Substitutions in a nanobody against a Melainabacteria cytoplasmic protein

The surface covered by this nanobody was a patch of helices and loops on a cytoplasmic protein from a Candidatus Melainabacteria bacterium, offering nonpolar side chains, charged groups and exposed backbone. All structures were computed, as was every verdict on whether binding rose, fell or held; nothing was measured.

Target sequence: MFFLRMMDGDIKTDTAMDHLPAECSKCKRPLCLRQKVMNLTVGNVDELFCLECLGQESDRKAVEVLLTLKGYALSRECFSKEWRRYTTVDDCPDRLGCCPEQCFSQP

Starting nanobody: DVQLVESGGGVVQPGGSLRLSCVASGYDIDNNSIGWYRQAPGKEREKVAHILNDTFILYADSAKGRFTISRDESKNTVYLQMNSLRPEDTAAYYCRALPSDSAVFYWGQGTLVTVSS

In silico complex, binder last:
Amino acid sequence: MFFLRMMDGDIKTDTAMDHLPAECSKCKRPLCLRQKVMNLTVGNVDELFCLECLGQESDRKAVEVLLTLKGYALSRECFSKEWRRYTTVDDCPDRLGCCPEQCFSQP
Amino acid sequence: DVQLVESGGGVVQPGGSLRLSCVASGYDIDNNSIGWYRQAPGKEREKVAHILNDTFILYADSAKGRFTISRDESKNTVYLQMNSLRPEDTAAYYCRALPSDSAVFYWGQGTLVTVSS
């Protein structure tokens, strides 16, 4: 569970993973847990984007975005805990439309 | 505890430039993701730029080609170089540190930028 510190220094709001937007703000594709984690690593909280749209925004292929943001997420306990809630490719809700081999590979 | 202090705001004419600074303490910027946000009067806060590392940087469409985010690890400081400023860039600018260990987002107090003739 993630918390926002208010601009005046008080912590008033937390961010649970299931309170984040469920769809890409651009193309409206459903977002899986790991896509939500990747969005958090780049400061997206109110509007989230799928891996493909993050690729377009950063001028990178989707797999390149995945590997970079996965590496960031796995090196930090708070993100790693959420990332590891998927344990096998069977947990992935969109195995055909994403990068399951890279997503579930060992770092 | 994490503190972020923004500075460098001011009043500037259209077409001018400003360099904003965000000095972090209790937060190591060379290993953590950090970004700039802005909020104009009567508008919702929007992301301006975000730096994950030196090779992975995201810009809002409104900032591309005009603003550059960078960092200086020796000063634990993140910069936003703003060029070709327009009246619609008038806003309070904030830096935000993403969670590292504690799952907490941190905000600075903000620095005001006014672009007017």

Numbering runs sequentially along each chain, not by an antibody scheme. Substituted residues always belong to the binder, and the residues they touched to the target. Each mutant was built on the baseline, the best design up to that point, and compared with it.

The first mutant had tryptophan in place of Phe56, which lay in CDR2 against the target's Arg60, Val65, Thr68 and Leu69, and histidine in place of Leu98, which met Thr41 from CDR3. Once these were introduced, the predicted interaction weakened. Tryptophan kept the same partners and histidine hydrogen-bonded to the target's Leu40 backbone, but CDR3 lost its backbone pairing with the target's Phe3, a possible cost.

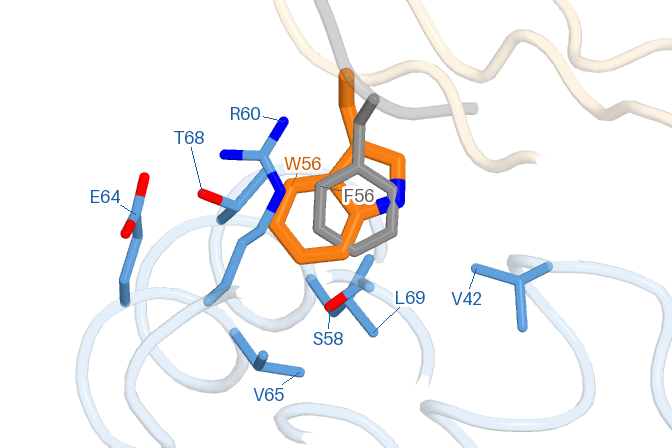
Tryptophan in place of Phe56 near Arg60, Val65, Thr68 and Leu69, with the old side chain gray, the new one orange and target residues blue. Dashes in these pictures mark polar contacts in a single prediction; only those that persist from model to model count as bonds in the text.

The second mutant had threonine in place of Asn32, asparagine in place of Ser33, aspartate in place of His50 and arginine in place of Leu98. The originals touched, respectively, Arg76, Thr41 and Tyr72, Val42, and Thr41. The computed effect on binding was severely detrimental. No reliable pose emerged, perhaps because charges had replaced side chains that packed against the target.

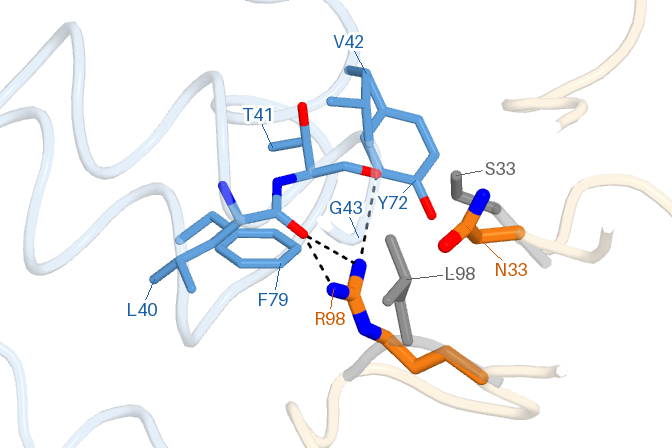
Arginine in place of Leu98 and asparagine in place of Ser33, near the target's Thr41 and Tyr72.

Next came threonine in place of Ser102, which had no stable partner, and valine in place of Phe105, which packed against Phe2, Leu4, Leu40 and Val45. In terms of binding, this presumably left the binder on par with the baseline, which was retained. Threonine grazed the target's Phe3 and valine met its Met6. New salt bridges, from binder Lys47 and Asp61 to target Glu57 and Lys26, may have offset the lost packing.

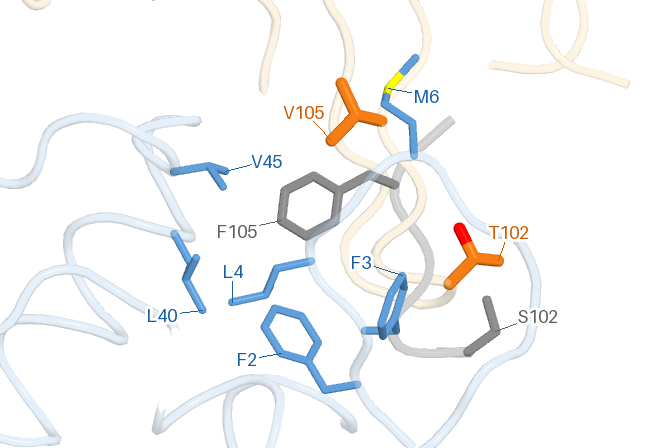
Valine in place of Phe105 and threonine in place of Ser102, near the target's Phe2, Phe3 and Met6.

The fourth mutant had asparagine in place of both His50, which rested on Val42, and Phe56, on the patch around Leu69. With these present, the binder's hold was expected to loosen greatly. The complex could not be modelled convincingly; small amides were probably poor covers for nonpolar surface.

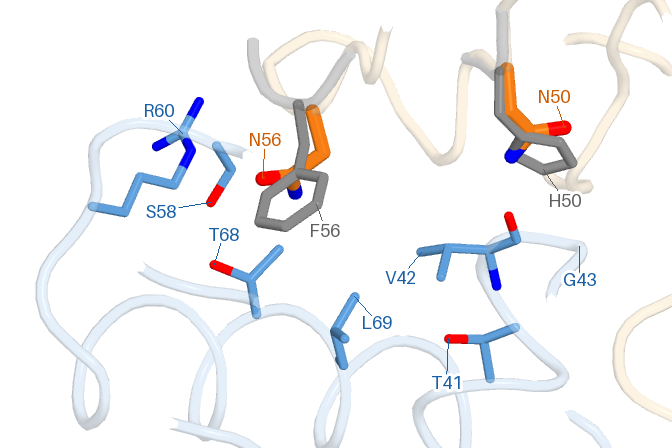
Asparagine in place of Phe56 and His50, overlaid on the earlier pose near the target's Val42 and Leu69.

The fifth mutant had alanine in place of Ser33, which hydrogen-bonded to Thr41 and Tyr72. In CDR3 it had threonine in place of the unengaged Ser102, glutamine in place of Ala103, which touched Phe2 and Phe3, and threonine in place of Val104, which touched Phe3. Relative to the baseline, this was predicted to be a better binder, and it became the new baseline. In a shifted pose, alanine packed on the target's Val42, and glutamine lay along its Phe2, Leu4 and Arg5, pairing backbones with Arg5. The threonines touched little. A closer fit was plausible, but no single substitution could be credited.

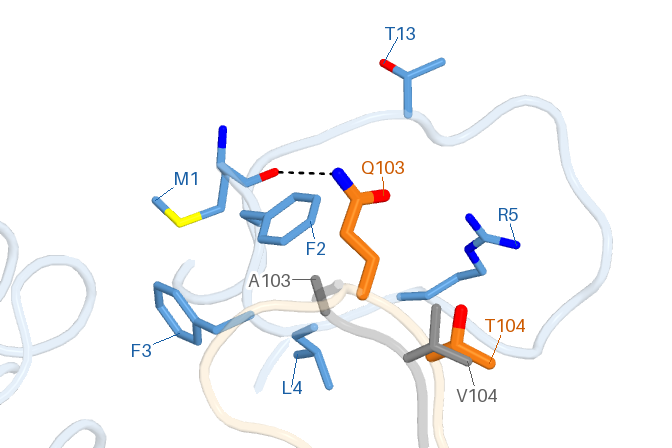
Glutamine in place of Ala103 and threonine in place of Val104, near the target's Phe2, Leu4 and Arg5.

Then came proline in place of Ile57, which only brushed Glu57 and Ser58, and leucine in place of Gln103, the partner of Phe2, Leu4 and Arg5. The pair was likely neutral for binding and was not kept. Proline remained peripheral, while leucine moved to the target's Leu40, perhaps trading one contact for a comparable one.

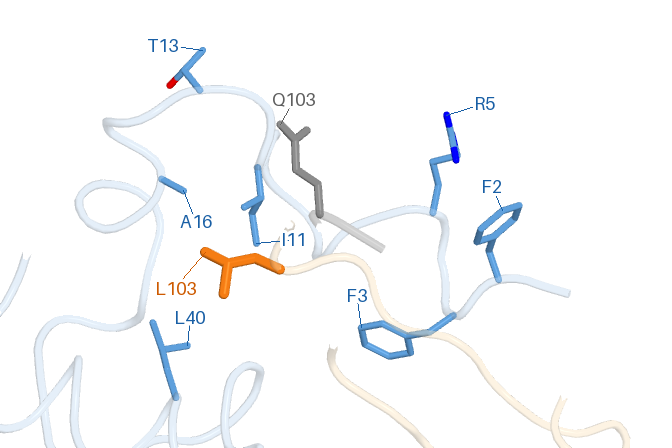
Leucine in place of Gln103, near the target's Phe2, Arg5 and Leu40.

The seventh mutant had aspartate in place of Asn32, leucine in place of Ile57 and alanine in place of Thr104, all with little or no contact, plus phenylalanine in place of Leu58, which packed on Val42, Leu54, Glu57 and Ser58. Once these were introduced, the modelled interaction weakened sharply. The ring reached only the target's Val42 and Ser58, the pose shifted, and binder His50 lost its hydrogen bond to target Asn44. The ring may have been too bulky.

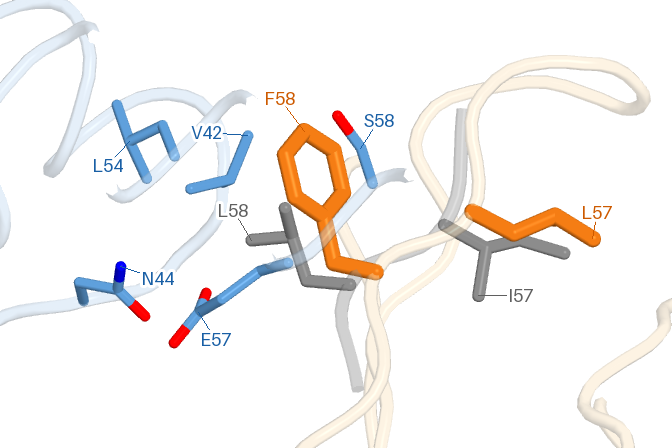
Phenylalanine in place of Leu58 and leucine in place of Ile57, near the target's Val42, Leu54 and Ser58.

The eighth mutant had methionine in place of His50, now hydrogen-bonded to Val42 and Asn44; isoleucine in place of Leu52, which lay on Tyr72; alanine in place of Thr55, whose backbone bonded to Arg60; and asparagine in place of Phe56, on the Leu69 patch. The predicted effect on binding was detrimental. The binder settled elsewhere, around the target's Val89, Glu101 and Phe104, suggesting that CDR2 had anchored the earlier pose.

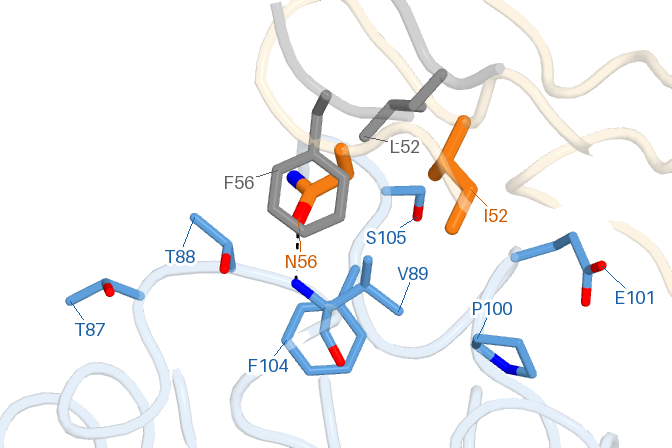
Asparagine in place of Phe56 and isoleucine in place of Leu52, near the target's Val89, Glu101 and Phe104.

Next were lysine in place of Arg96, which formed a salt bridge with Asp46, and phenylalanine in place of Gln103, beside Phe2, Leu4 and Arg5. These presumably made the binder far inferior to the baseline. Lysine bonded to the target's Gly43 backbone instead, and the ring lodged against its Leu40, Cys78, Phe79 and Glu82. The pose shifted and binder Ala33 left target Val42, so the new packing may have come at the expense of the old.

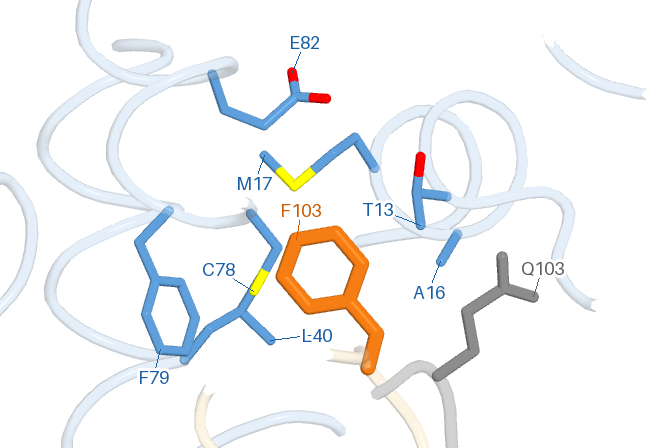
Phenylalanine in place of Gln103, near the target's Leu40, Cys78 and Phe79.

The tenth mutant had phenylalanine in place of Leu52, on Tyr72, and leucine in place of Phe56, on the Leu69 patch. It also had serine in place of Thr102 and isoleucine in place of Thr104, both scarcely engaged. With these present, the hold was expected to loosen. The pose shifted, and although the new ring and the isoleucine found additional partners, leucine covered only the target's Val65 and Leu69, probably too little of that patch.

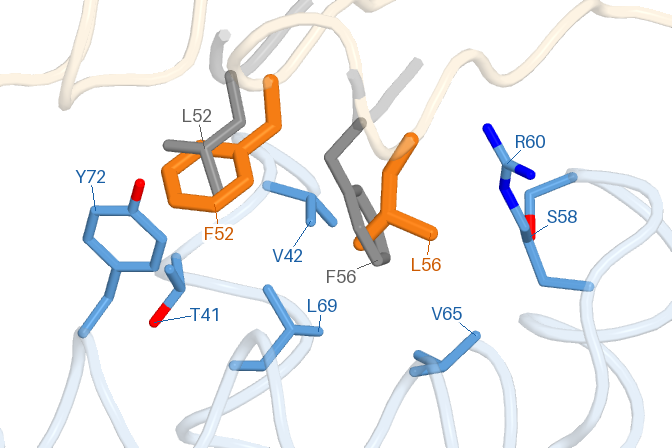
Leucine in place of Phe56 and phenylalanine in place of Leu52, near the target's Val65, Leu69 and Tyr72.

In CDR1, threonine in place of Asp28 and phenylalanine in place of Ile29 altered residues with no steady target contact. The result was predicted to be an equivalent binder, and the baseline stood. Neither new side chain engaged the target, which probably explained the indifference.

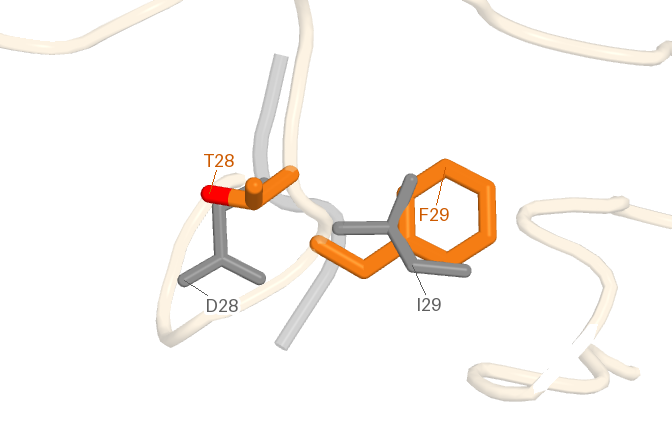
Threonine in place of Asp28 and phenylalanine in place of Ile29, with no target residue close enough to draw.

The twelfth mutant had arginine in place of Thr55 and glutamine in place of Tyr59, whose backbones bonded to Arg60 and Glu57 respectively. It added valine in place of the peripheral Ile57 and isoleucine in place of Leu58, which packed around Val42 and Ser58. The set was likely detrimental to binding. The backbone bonds survived, but isoleucine missed the target's Leu54 and Ser58, perhaps because it branches closer to the backbone.

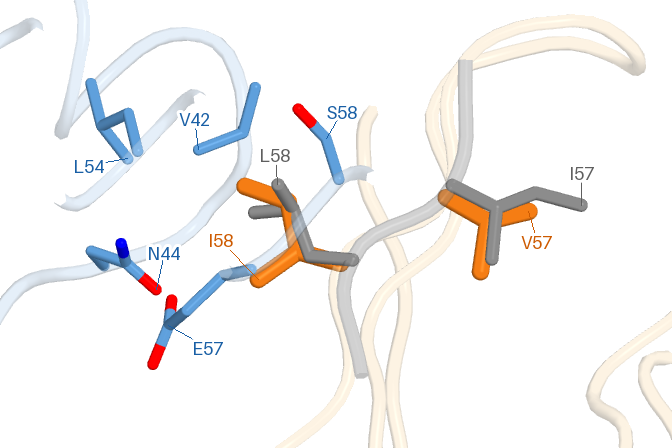
Isoleucine in place of Leu58 and valine in place of Ile57, near the target's Val42, Leu54 and Glu57.

The following mutant had tyrosine in place of both Phe56, on the Leu69 patch, and Phe105, on Val45. It also had asparagine in place of Tyr59, backbone-paired with Glu57, and glutamate in place of Thr102, which grazed Phe2 and Phe3. Once these were introduced, the computed interaction weakened. Binder Tyr105 gained the target's Leu4, but Tyr56 lost its Val65, where a hydroxyl may have suited the nonpolar surface poorly.

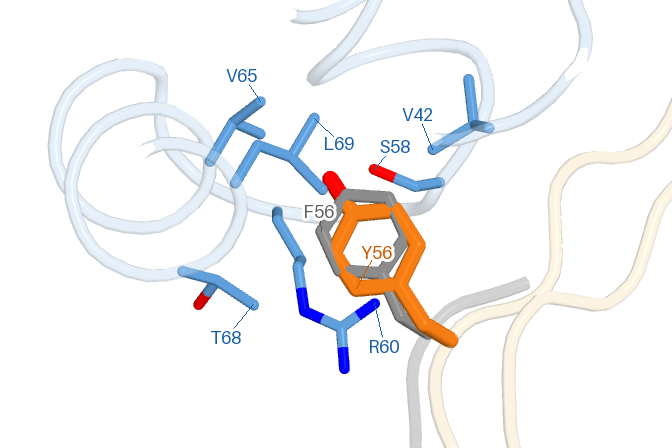
Tyrosine in place of Phe56, near the target's Val65, Thr68 and Leu69.

The fourteenth mutant combined proline in place of Ile57, at the edge of Glu57 and Ser58, with valine in place of Phe105, on Val45. The predicted effect on binding was favorable, and this became the baseline. Proline still made only glancing contact, valine made no steady one, and binder Arg96 gained a hydrogen bond to the target's Gly43 backbone. Proline might have stiffened CDR2, but both substitutions had appeared in neutral mutants, and the contacts did not clearly explain the gain.

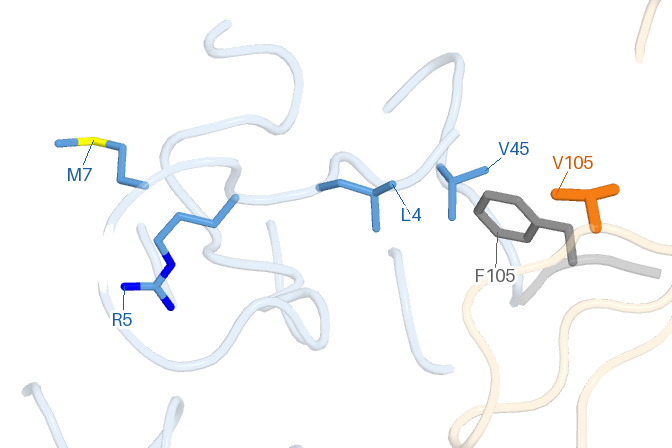
Valine in place of Phe105, near the target's Leu4, Arg5, Met7 and Val45.

The fifteenth mutant had leucine in place of Asn32, which grazed Arg76; alanine in place of Tyr59, paired with Glu57; valine in place of Leu98, on Gly43 and Val45; and proline in place of Ser100, hydrogen-bonded to Arg76. These presumably made the binder much inferior to the baseline. The pose shifted, proline met the target's Cys78 and Phe79, and valine kept only its Val45. Losing the serine's hydrogen bond, along with the backbone pairing and salt bridge at the target's Glu57, probably outweighed the new packing.

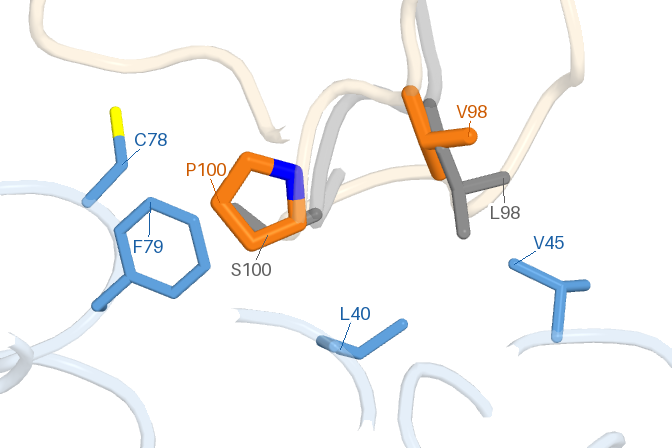
Proline in place of Ser100 and valine in place of Leu98, near the target's Val45, Cys78 and Phe79.

Next came valine in place of Ala33, which packed on Val42, and histidine in place of Thr102, which brushed Phe2. With these present, the hold was expected to loosen markedly. Valine kept the target's Val42 and histidine reached its Phe79, but binder His50 lost target Asn44 and binder Leu98 lost target Val45. Either larger side chain could have nudged the surfaces apart.

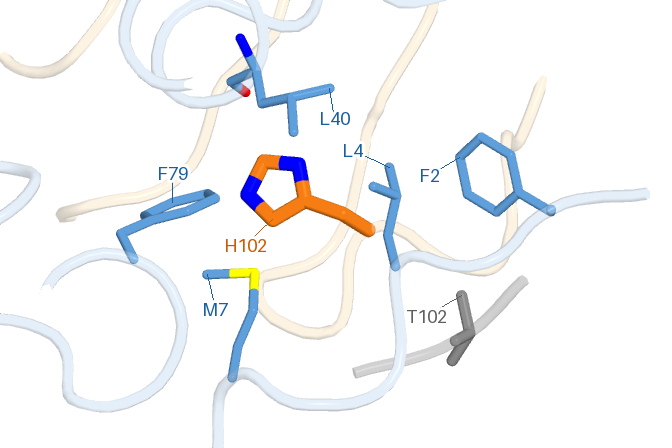
Histidine in place of Thr102, near the target's Phe2, Leu40 and Phe79.

The seventeenth mutant had phenylalanine in place of Leu52, on Tyr72, and leucine in place of the peripheral Pro57. Relative to the baseline, it was modelled as a poorer binder. The ring added the target's Thr41 and Val42, and leucine stayed marginal. The contacts did not explain the decline, though crowding or lost rigidity was possible.

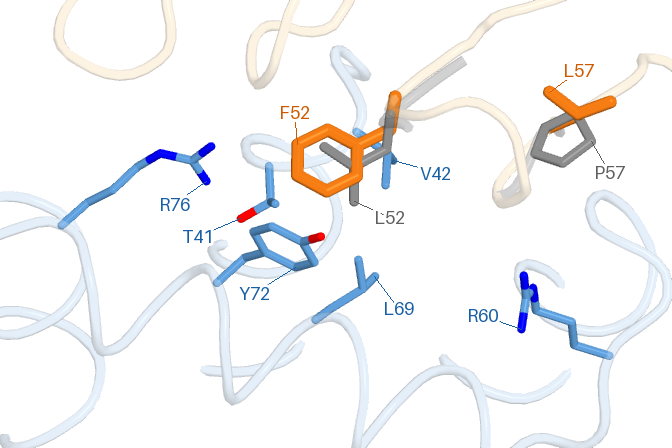
Phenylalanine in place of Leu52 and leucine in place of Pro57, near the target's Thr41, Val42 and Tyr72.

Then came tryptophan in place of Tyr59, backbone-paired with Glu57, and methionine in place of Leu98, on Gly43 and Val45. The pair was likely detrimental to binding. Those contacts persisted and methionine also reached the target's Leu40, so the contacts offered no explanation.

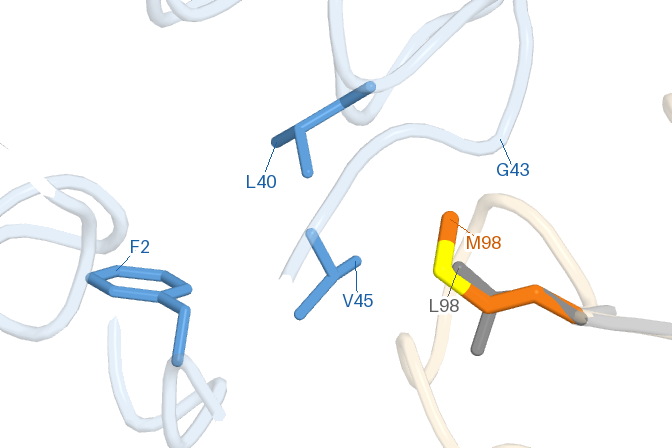
Methionine in place of Leu98, near the target's Leu40, Gly43 and Val45.

The nineteenth mutant had glutamate in place of Thr55, backbone-bonded to Arg60, and threonine in place of Phe56, on the Leu69 patch. Once these were introduced, the predicted interaction weakened drastically. No dependable pose remained, again suggesting that a small polar residue could not stand in for the ring.

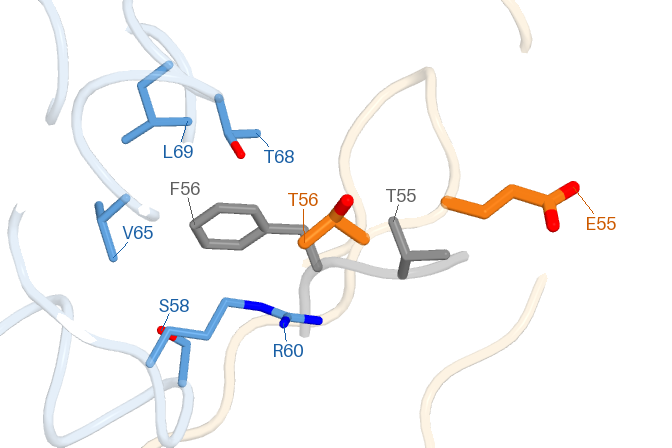
Threonine in place of Phe56 and glutamate in place of Thr55, near the target's Arg60, Val65 and Leu69.

The best design overall was the fourteenth mutant, carrying Ala33, Pro57, Thr102, Gln103, Thr104 and Val105. It was predicted to bind far better than the starting nanobody, with moderate confidence in the modelled interface.

Final nanobody: DVQLVESGGGVVQPGGSLRLSCVASGYDIDNNAIGWYRQAPGKEREKVAHILNDTFPLYADSAKGRFTISRDESKNTVYLQMNSLRPEDTAAYYCRALPSDTQTVYWGQGTLVTVSS

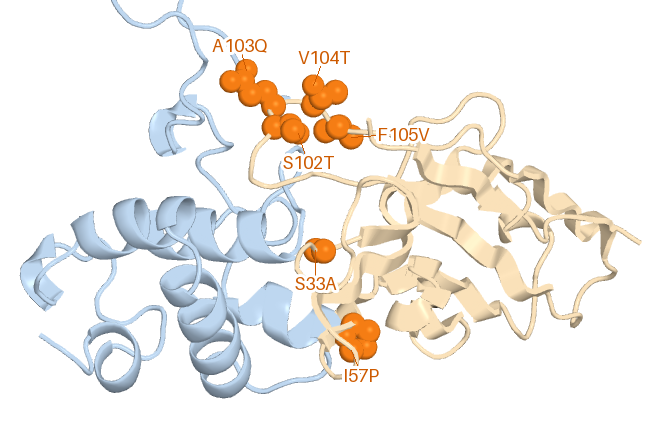
The final complex, with the target pale blue, the binder pale orange and side chains that differ from the start as orange spheres.

Because substitutions came in groups, the lessons for individual positions were inferences. The predictions favored phenylalanine at binder position 56, covering the target's Arg60, Val65, Thr68 and Leu69; every mutant that replaced it fared worse. They favored histidine at 50 for the target's Val42 and Asn44, a small alanine at 33 against Val42, and leucines at 52, 58 and 98 against Tyr72, Val42 and Val45 respectively. Around this core they favored a polar rim: binder Lys47 and Asp61 opposite target Glu57 and Lys26, binder Ser100 bonded to target Arg76, binder Arg96 to target Gly43, and the backbones of binder Thr55 and Tyr59 to target Arg60 and Glu57. Proline at 57 and valine at 105 were favored together, despite touching little. The predictions argued against small polar residues at 56, new charges in the core, and larger side chains added merely to reach more of the target.